The starting design is an antibody Fv that sits across helices, a strand and the nearby loops of its target, a bacterial ribbon-helix-helix domain-containing protein. All structures here are computed, so every effect on binding is a prediction rather than a measurement.

Target sequence: MEKRSVSLAGHRTSVALEPEFWQAIDEIAAERGVSLAGLIAEIDRSRDETNLASALRLMVLARYRPSPGTGD

Starting design, numbered sequentially along each chain: VH: EVQLVQSGAEVKKPGESLKISCKGSGYTFTSYPIGWVRQMPGKGLEWMGIITPGSGFIRYSPSFQGQVTISADKSITTAYLQWSSLKASDTAMYYCARHQYIGDGQHFILWGQGTLVTVSS VL: DIVMTQTPLSSPVTLGQPASISCRSSQSLLSDSGTNFLSWLQQRPGQPPRLLIYEASNRFSGVPDRFSGSGAGTDFTLKISRVEAEDVGVYYCMQDLQYPYTFGGGTKVEIK

Backbone model:
């Protein structure tokens, strides 16, 4: 587990994730051209009932799943 | 120790191709983006672009789009900067730099020693 | 592209005296999370750049406390409280808020 602290809605928030998830999140942030805190804030705003760590893991999982509906 | 080691200085003629390298060691190469920065003689710094070696994603600065190729080979933990046809105006020092997330974003933390490329008739 | 403008171009300073370097951006570097994405780099003669300050005011590990960064939005300042001989070099501000990342033109600090 690796803990990172980021600014979220004007407050410092701590998130603990496995290093492999942080690697994927860092790649996604770089690809989108957004800051780490910006990416986390976007997920935080869209996550409904899922806790933040779980929402981040699900975002990473979705990146690596085969696209549904390719038919093959 | 964590380091980026760049290939040695190059002296080339206009029209020649060139590929320079940046080898990362002492860390998990695929965990960190690598950026390239140009410094023309006596001038400031210019961001050329970035690669995420894990996914292979590449973003170029508009000034360098189509002028160079950024690539990486994760099996040998090495990033590359490549020209298909050098110009005299490509004479510069070229740095690779590893981005690392600290605070709220990624920042240039670890730098290679630089590769001097000289292109002259 | 965000244009970064540094002043002065050259700052000759007597040893032990302060130096102050200004950086202005063409648009705000304040992110949605409330952080200013402005870094200061130092390039000593014959060396690669190194990070001094990130996110406007945070000193990077190992950077002496005589270096301080301040400012927000579009106006930023790097201060050296007492210039030492080892501080000779060129200082660059840099924004890493959005691609393409851009640098100021540099400020040469030298001992007079």
């Amino acid at each position: 587990m690796e803990k990172r602290s980021v600014s979220l809605a004007g407050h410092r928030t701590s998130v603990a994730l496995e290093p492999e998830f942080w690697q994927a999140i860092d790649e996604i942030a770089a690809e989108r051209g957004v800051s780490l805190a910006g990416l986390i804030a976007e997920i935080d705003r869209s996550r409904d009932e899922t806790n933040l760590a779980s929402a981040l893991r699900l975002m990473v999982l979705a990146r690596y799943r085969p696209s549904p509906g390719t038919g093959d | 120790e964590v380091q980026l080691v760049q290939s040695g200085a190059e002296v080339k003629k206009p029209g020649e191709s060139l590929k320079i390298s940046c080898k990362g060691s002492g860390y998990t190469f695929t965990s960190y983006p690598i950026g390239w920065v140009r410094q023309m003689p006596g001038k400031g710094l210019e961001w050329m672009g970035i690669i995420t070696p894990g996914s292979g994603f590449i973003r170029y600065s508009p000034s360098f789009q189509g002028q160079v190729t950024i690539s990486a080979d994760k099996s040998i933990t090495t990033a590359y900067l490549q020209w298909s046809s050098l110009k005299a105006s490509d004479t510069a020092m070229y740095y690779c730099a590893r981005h690392q997330y600290i605070g709220d974003g990624q920042h240039f933390i670890l730098w290679g020693q630089g590769t001097l490329v000289t292109v002259s008739s | 592209d965000i244009v970064m403008t540094q002043t002065p171009l050259s700052s000759p300073v007597t040893l032990g005296q302060p130096a102050s370097i200004s950086c202005r951006s063409s648009q705000s570097l304040l992110s949605d999370s409330g952080t200013n994405f402005l870094s200061w780099l130092q390039q000593r003669p014959g060396q690669p750049p190194r990070l001094l300050i990130y996110e406007a005011s945070n000193r990077f590990s190992g950077v002496p406390d005589r270096f301080s960064g301040s400012g927000a939005g579009t106006d930023f300042t790097l201060k050296i409280s007492r210039v030492e001989a080892e501080d000779v070099g060129v200082y660059y501000c840099m924004q890493d808020l959005q691609y393409p990342y851009t640098f100021g033109g540099g400020t040469k600090v030298e001992i007079k």

Heavy-chain CDR-H3 reaches the target's strand region and its L36 and A37, while CDR-H1 and CDR-H2 meet the helix carrying target Q23 and E31. Light-chain residues rest against target A30, G33, S35 and A37. Each variant is compared with the parent sequence, the best design so far.

Would light-chain S33T disrupt binding to the target? No, it is predicted to enhance binding. This CDR-L1 position rests on target A37 before and after, and threonine's extra methyl group probably fits more snugly against the alanine. The edit joins the parent sequence.

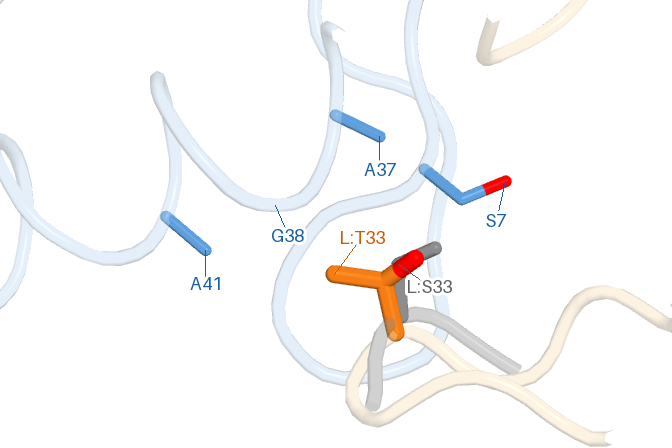
Light-chain S33T, with the old side chain in gray, the new one in orange, and target S7, A37, G38 and A41 in blue. Throughout, dashed lines are the polar contacts of just the one model drawn; the discussion ignores those that don't recur across predictions.

What happens to affinity when heavy-chain S55Q is introduced? Predicted affinity falls sharply. The CDR-H2 serine hydrogen-bonds to target E31, whereas the glutamine variant has no reliable modeled placement. The longer side chain may not fit so close to the helix, and serine stays.

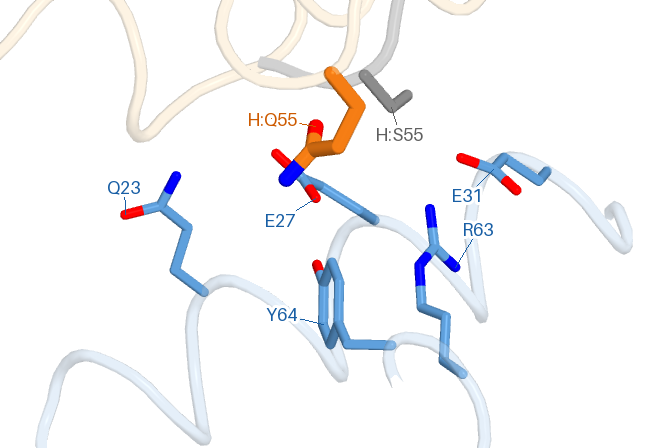
Heavy-chain S55Q laid onto the parent's pose, near target E27, E31 and R63.

Is the effect of light-chain F37N on affinity positive, negative, or null? Strongly negative, in the model. The CDR-L1 phenylalanine lies against target S35, which asparagine only grazes. A small polar amide seems a poor substitute for the ring's broad surface, so the edit is dropped.

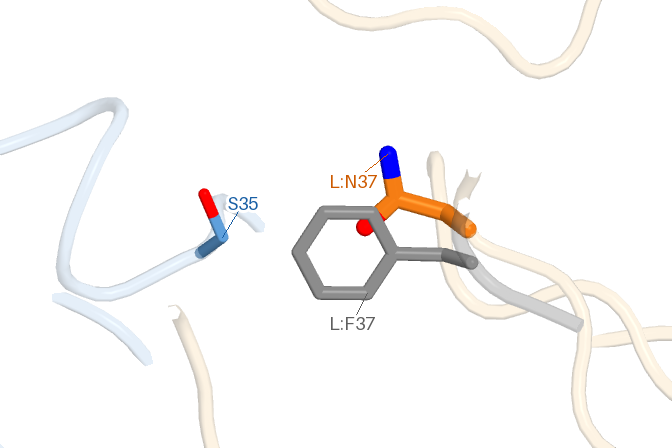
Light-chain F37N beside target S35.

Would heavy-chain G54N+Q106L disrupt binding? No, predicted binding improves. In CDR-H2, asparagine forms a hydrogen bond to target E27, which glycine scarcely reaches. In CDR-H3, leucine leans on target D26 just as glutamine does. Either edit could be responsible, and both are carried forward.

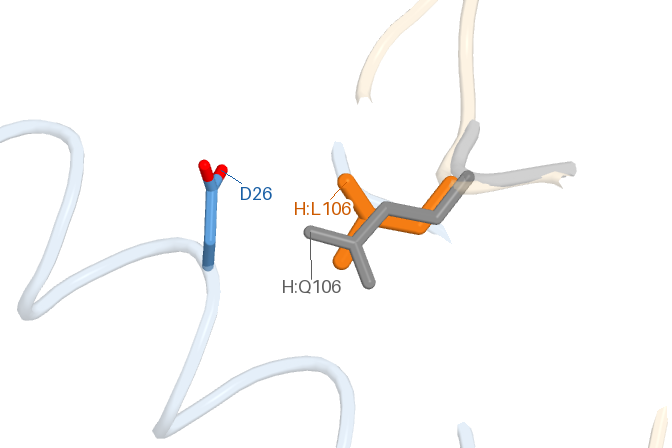
Heavy-chain Q106L beside target D26.

How does affinity respond to heavy-chain D104E? It is predicted to fall steeply. This CDR-H3 aspartate makes a salt bridge with target R12, hydrogen-bonds to the side chain and backbone of S7, and pairs its own backbone with those of L36 and A37. Glutamate keeps most of this and touches target V6, but loses the backbone bond to L36 and the close fit against S7. Its extra methylene probably strains the network even with the charge preserved, so aspartate stays.

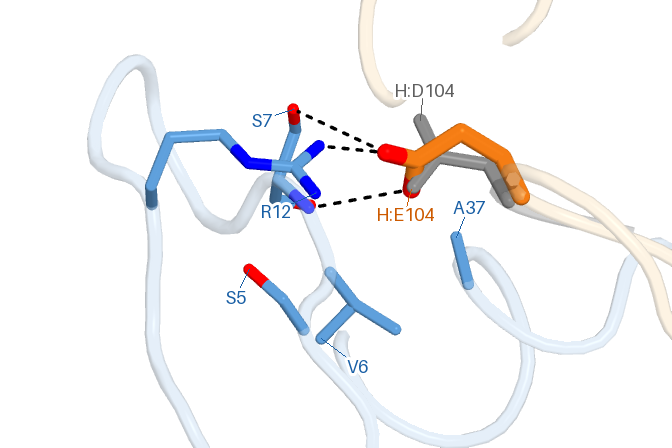
Heavy-chain D104E among target V6, S7, R12 and A37.

Is light-chain Y99L positive, negative, or null for affinity? The prediction is negative. In CDR-L3, tyrosine covers target A30 and G33 and hydrogen-bonds to the A30 backbone. Leucine retains only the G33 contact. A new bond from heavy-chain R59 to the target E31 backbone apparently cannot make up the difference, and the variant is set aside.

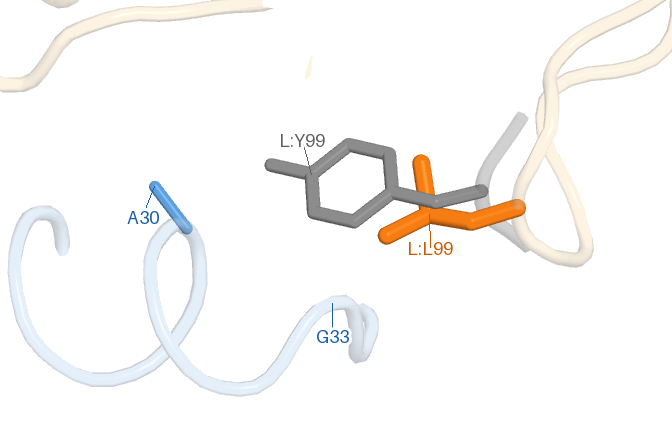
Light-chain Y99L with target A30 and G33.

Would heavy-chain N54Q disrupt binding? No, modeled binding looks undisturbed. Glutamine gives up the hydrogen bond to target E27 and merely brushes Q23 and E27, which suggests that this bond contributes little by itself. The parent sequence keeps asparagine.

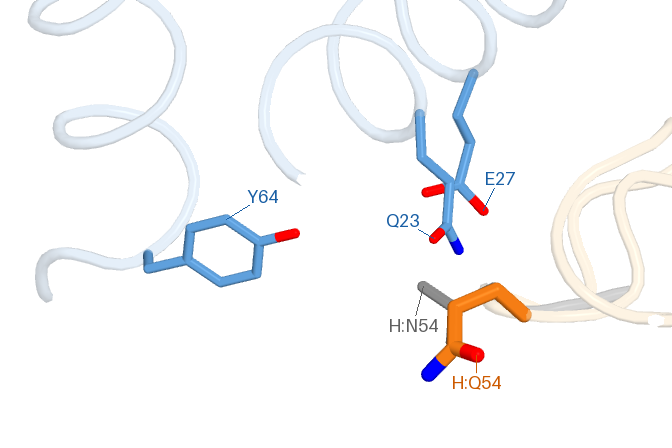
Heavy-chain N54Q near target Q23, E27 and Y64.

What happens to affinity with heavy-chain F57L+D104N? Computed affinity drops a long way. In the parent, CDR-H2 F57 rests on target E31 and D104 holds its polar network, but the variant cannot be placed with confidence. Removing the charge that pairs with target R12 is a plausible cause, though the two edits cannot be separated here. Neither is kept.

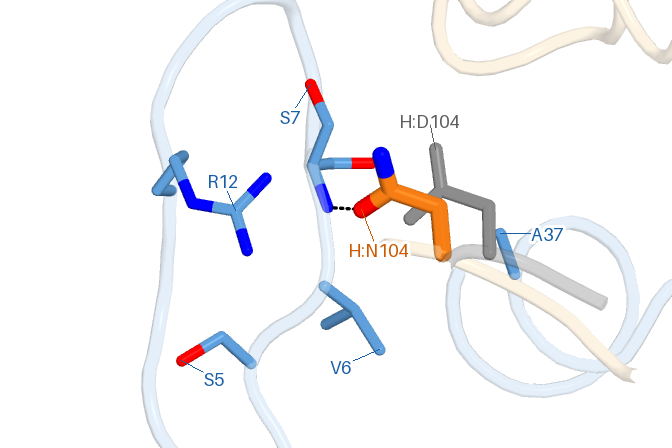
Heavy-chain D104N with target S7, R12 and A37.

Is the effect of heavy-chain S55D positive, negative, or null? It is predicted to be strongly negative. In the current parent, serine hydrogen-bonds to both target E27 and E31, and with aspartate no dependable binding geometry emerges. A carboxylate between two glutamates should be repelled, but neutral glutamine also fares badly, so size may matter too. Serine remains.

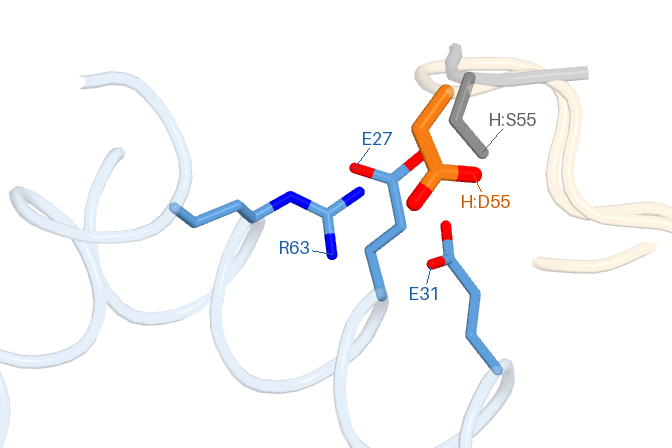
Heavy-chain S55D laid onto the parent's pose, near target E27, E31 and R63.

Would heavy-chain F108L disrupt binding? No, it is expected to strengthen it. Neither residue at this CDR-H3 position makes lasting contact with the target. However, heavy-chain Y101 leaves target R4, settles against A29 and A30, and gains a hydrogen bond to the A30 backbone. The smaller leucine may act indirectly by letting the loop reseat that tyrosine. The edit enters the parent sequence.

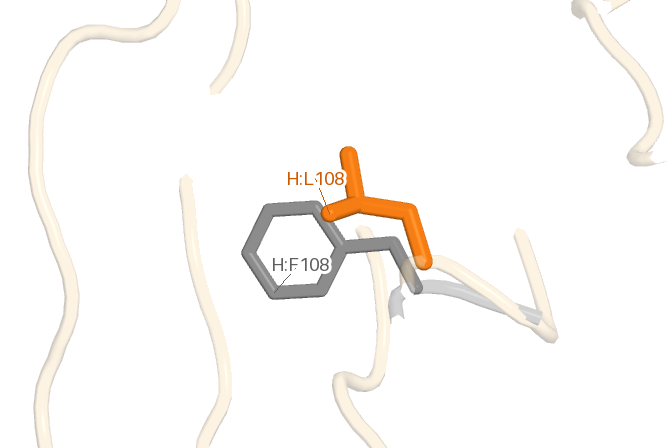
Heavy-chain F108L, with no target residue close enough to be drawn.

What does heavy-chain F57K do to affinity? Predicted affinity holds steady. Lysine lies against target E31 as phenylalanine does. Heavy-chain T52 gains contact with E31, and heavy-chain R59 bonds to the backbones of target E31 and R32. Neither these additions nor the positive charge near a glutamate brings a net benefit, so phenylalanine stays.

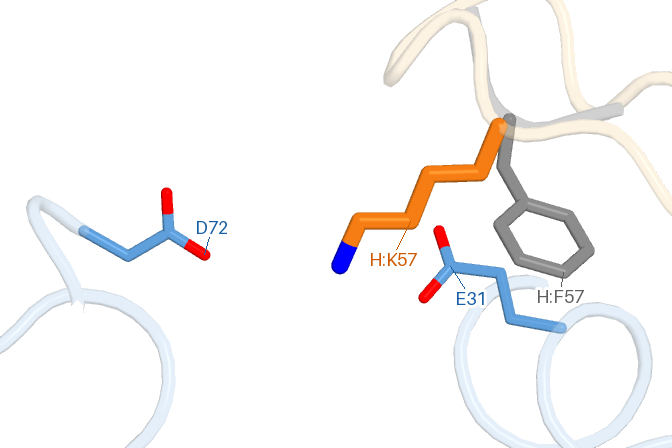
Heavy-chain F57K with target E31 and D72.

Is heavy-chain T30Q positive, negative, or null for affinity? Null, by prediction. In the parent, this CDR-H1 threonine only skims target Q23, and glutamine finds no consistent partner. The position appears too peripheral for the swap to matter, and the parent sequence is unchanged.

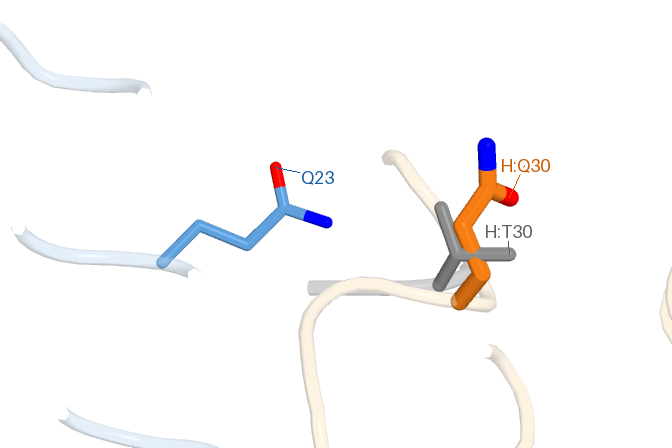
Heavy-chain T30Q near target Q23.

Would the reversal light-chain T33S disrupt binding? Yes, modeled binding weakens. Serine contacts target S7 in place of A37. This supports the idea that threonine's methyl group helps seat CDR-L1 on the alanine, and threonine is retained.

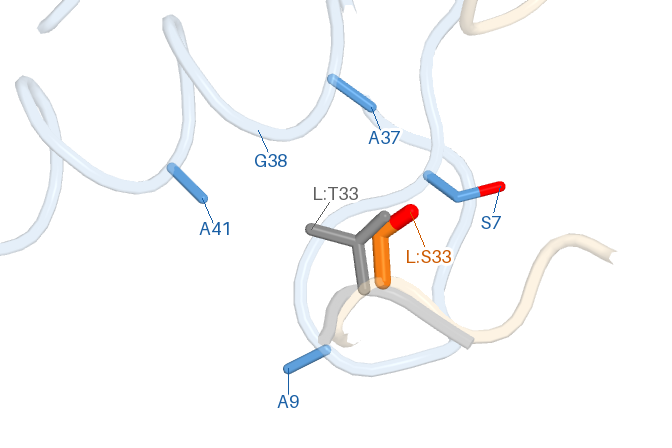
Light-chain T33S near target S7, A37, G38 and A41.

What happens to affinity when heavy-chain D104W is introduced? It falls heavily in the prediction, and the variant has no trustworthy bound arrangement. Tryptophan cannot replace the salt bridge to target R12 and is probably too bulky for the space by S7 and A37. Aspartate keeps its place.

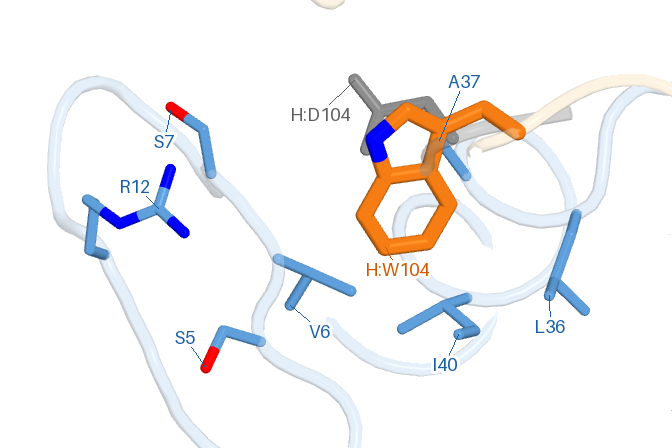
Heavy-chain D104W among target S7, R12, L36, A37 and I40.

Is the effect of light-chain T33S+Y99F positive, negative, or null? The computed effect is strongly negative. Serine again trades target A37 for S7, while phenylalanine touches A30 and G33 but lacks the hydroxyl that bonds to the A30 backbone. Heavy-chain contacts shift too: Y101 moves from target D26 and A29 toward R4 and S5, and S55 loses its backbone bond to E27. The drop exceeds that of T33S alone, suggesting that the hydroxyl matters. Both edits are dropped.

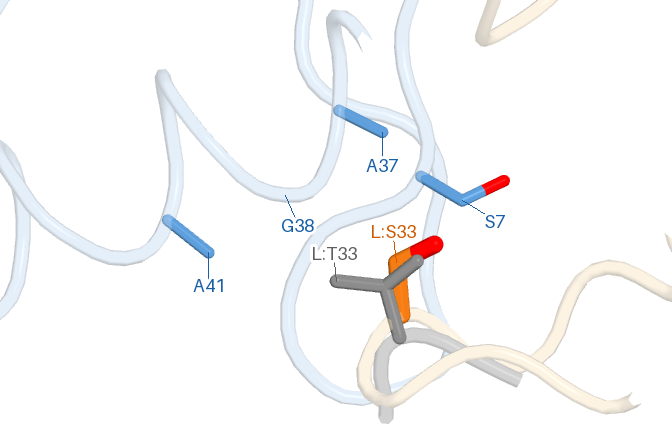
Light-chain T33S with target S7, A37, G38 and A41.

Would heavy-chain T52N+G103S disrupt binding? Yes, predicted binding is weaker. In CDR-H2, asparagine loses most of threonine's contact with target E27. In CDR-H3, serine adds a hydrogen bond to target R12, where glycine only brushes S5, V6 and L36. Elsewhere, heavy-chain S31 loses its contact with target Q23, S55 its backbone bond to E27, and Y101 its bond to the V34 backbone. The pair is not kept.

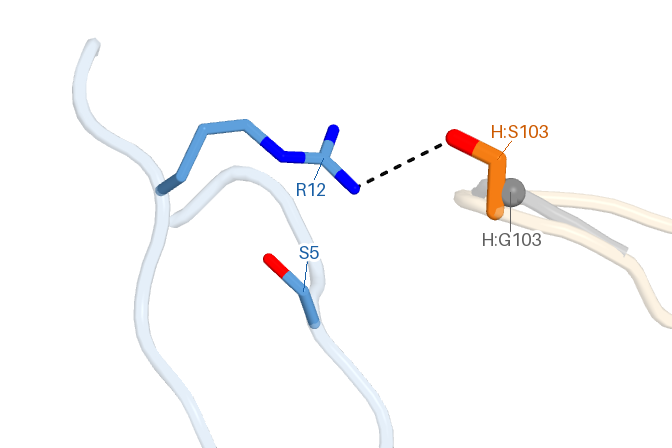
Heavy-chain G103S near target S5 and R12.

What happens to affinity with heavy-chain T52N alone? Predicted affinity falls sharply. Asparagine hardly reaches target E27 and E31, and the same heavy-chain S31, S55 and Y101 contacts disappear. Threonine's compact, branched shape may help position the binder along the helix. The milder loss in the paired variant suggests that G103S partly compensates in that setting. Threonine stays.

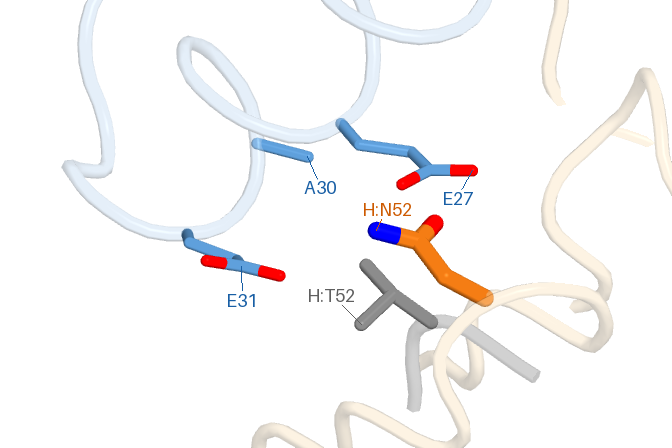
Heavy-chain T52N beside target E27, A30 and E31.

The best design overall combines light-chain S33T with heavy-chain G54N+Q106L+F108L. It is predicted to bind far better than the starting design, and its interface is modeled with confidence.

Final sequence: VH: EVQLVQSGAEVKKPGESLKISCKGSGYTFTSYPIGWVRQMPGKGLEWMGIITPNSGFIRYSPSFQGQVTISADKSITTAYLQWSSLKASDTAMYYCARHQYIGDGLHLILWGQGTLVTVSS VL: DIVMTQTPLSSPVTLGQPASISCRSSQSLLSDTGTNFLSWLQQRPGQPPRLLIYEASNRFSGVPDRFSGSGAGTDFTLKISRVEAEDVGVYYCMQDLQYPYTFGGGTKVEIK

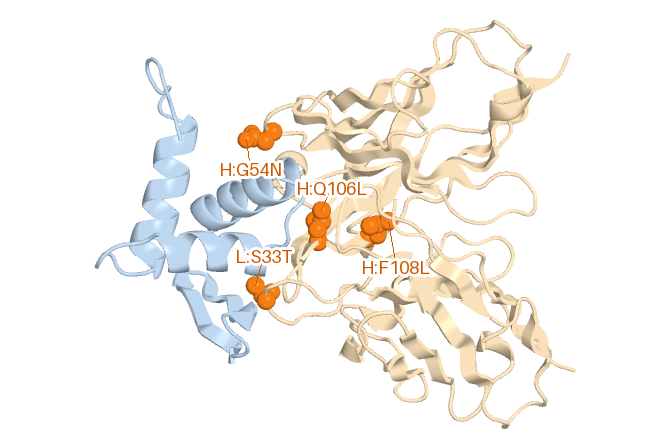
The final complex, with the target in pale blue, the binder in pale orange, and side chains that differ from the start as orange spheres.

Against this target, the predictions favor a short acidic side chain at heavy-chain 104, where aspartate ties together target S7, R12 and the backbone of L36 and A37. Along the acidic helix, they favor compact, neutral hydroxyl residues, with heavy-chain T52 on target E27 and S55 bonding to E27 and E31. Tyrosines at heavy-chain 101 and light-chain 99 combine broad contact with bonds to the target backbone around A30, and leucine at heavy-chain 108 appears to help seat Y101. Light-chain 37 is best served by an aromatic ring against target S35, and light-chain 33 by threonine against A37.

Heavy-chain 30, 54 and 57 look more forgiving, at least for the single swaps tried. The predictions argue against larger side chains at heavy-chain 104, longer or acidic ones at heavy-chain 55, asparagine at heavy-chain 52, and removing the rings at light-chain 37 and 99.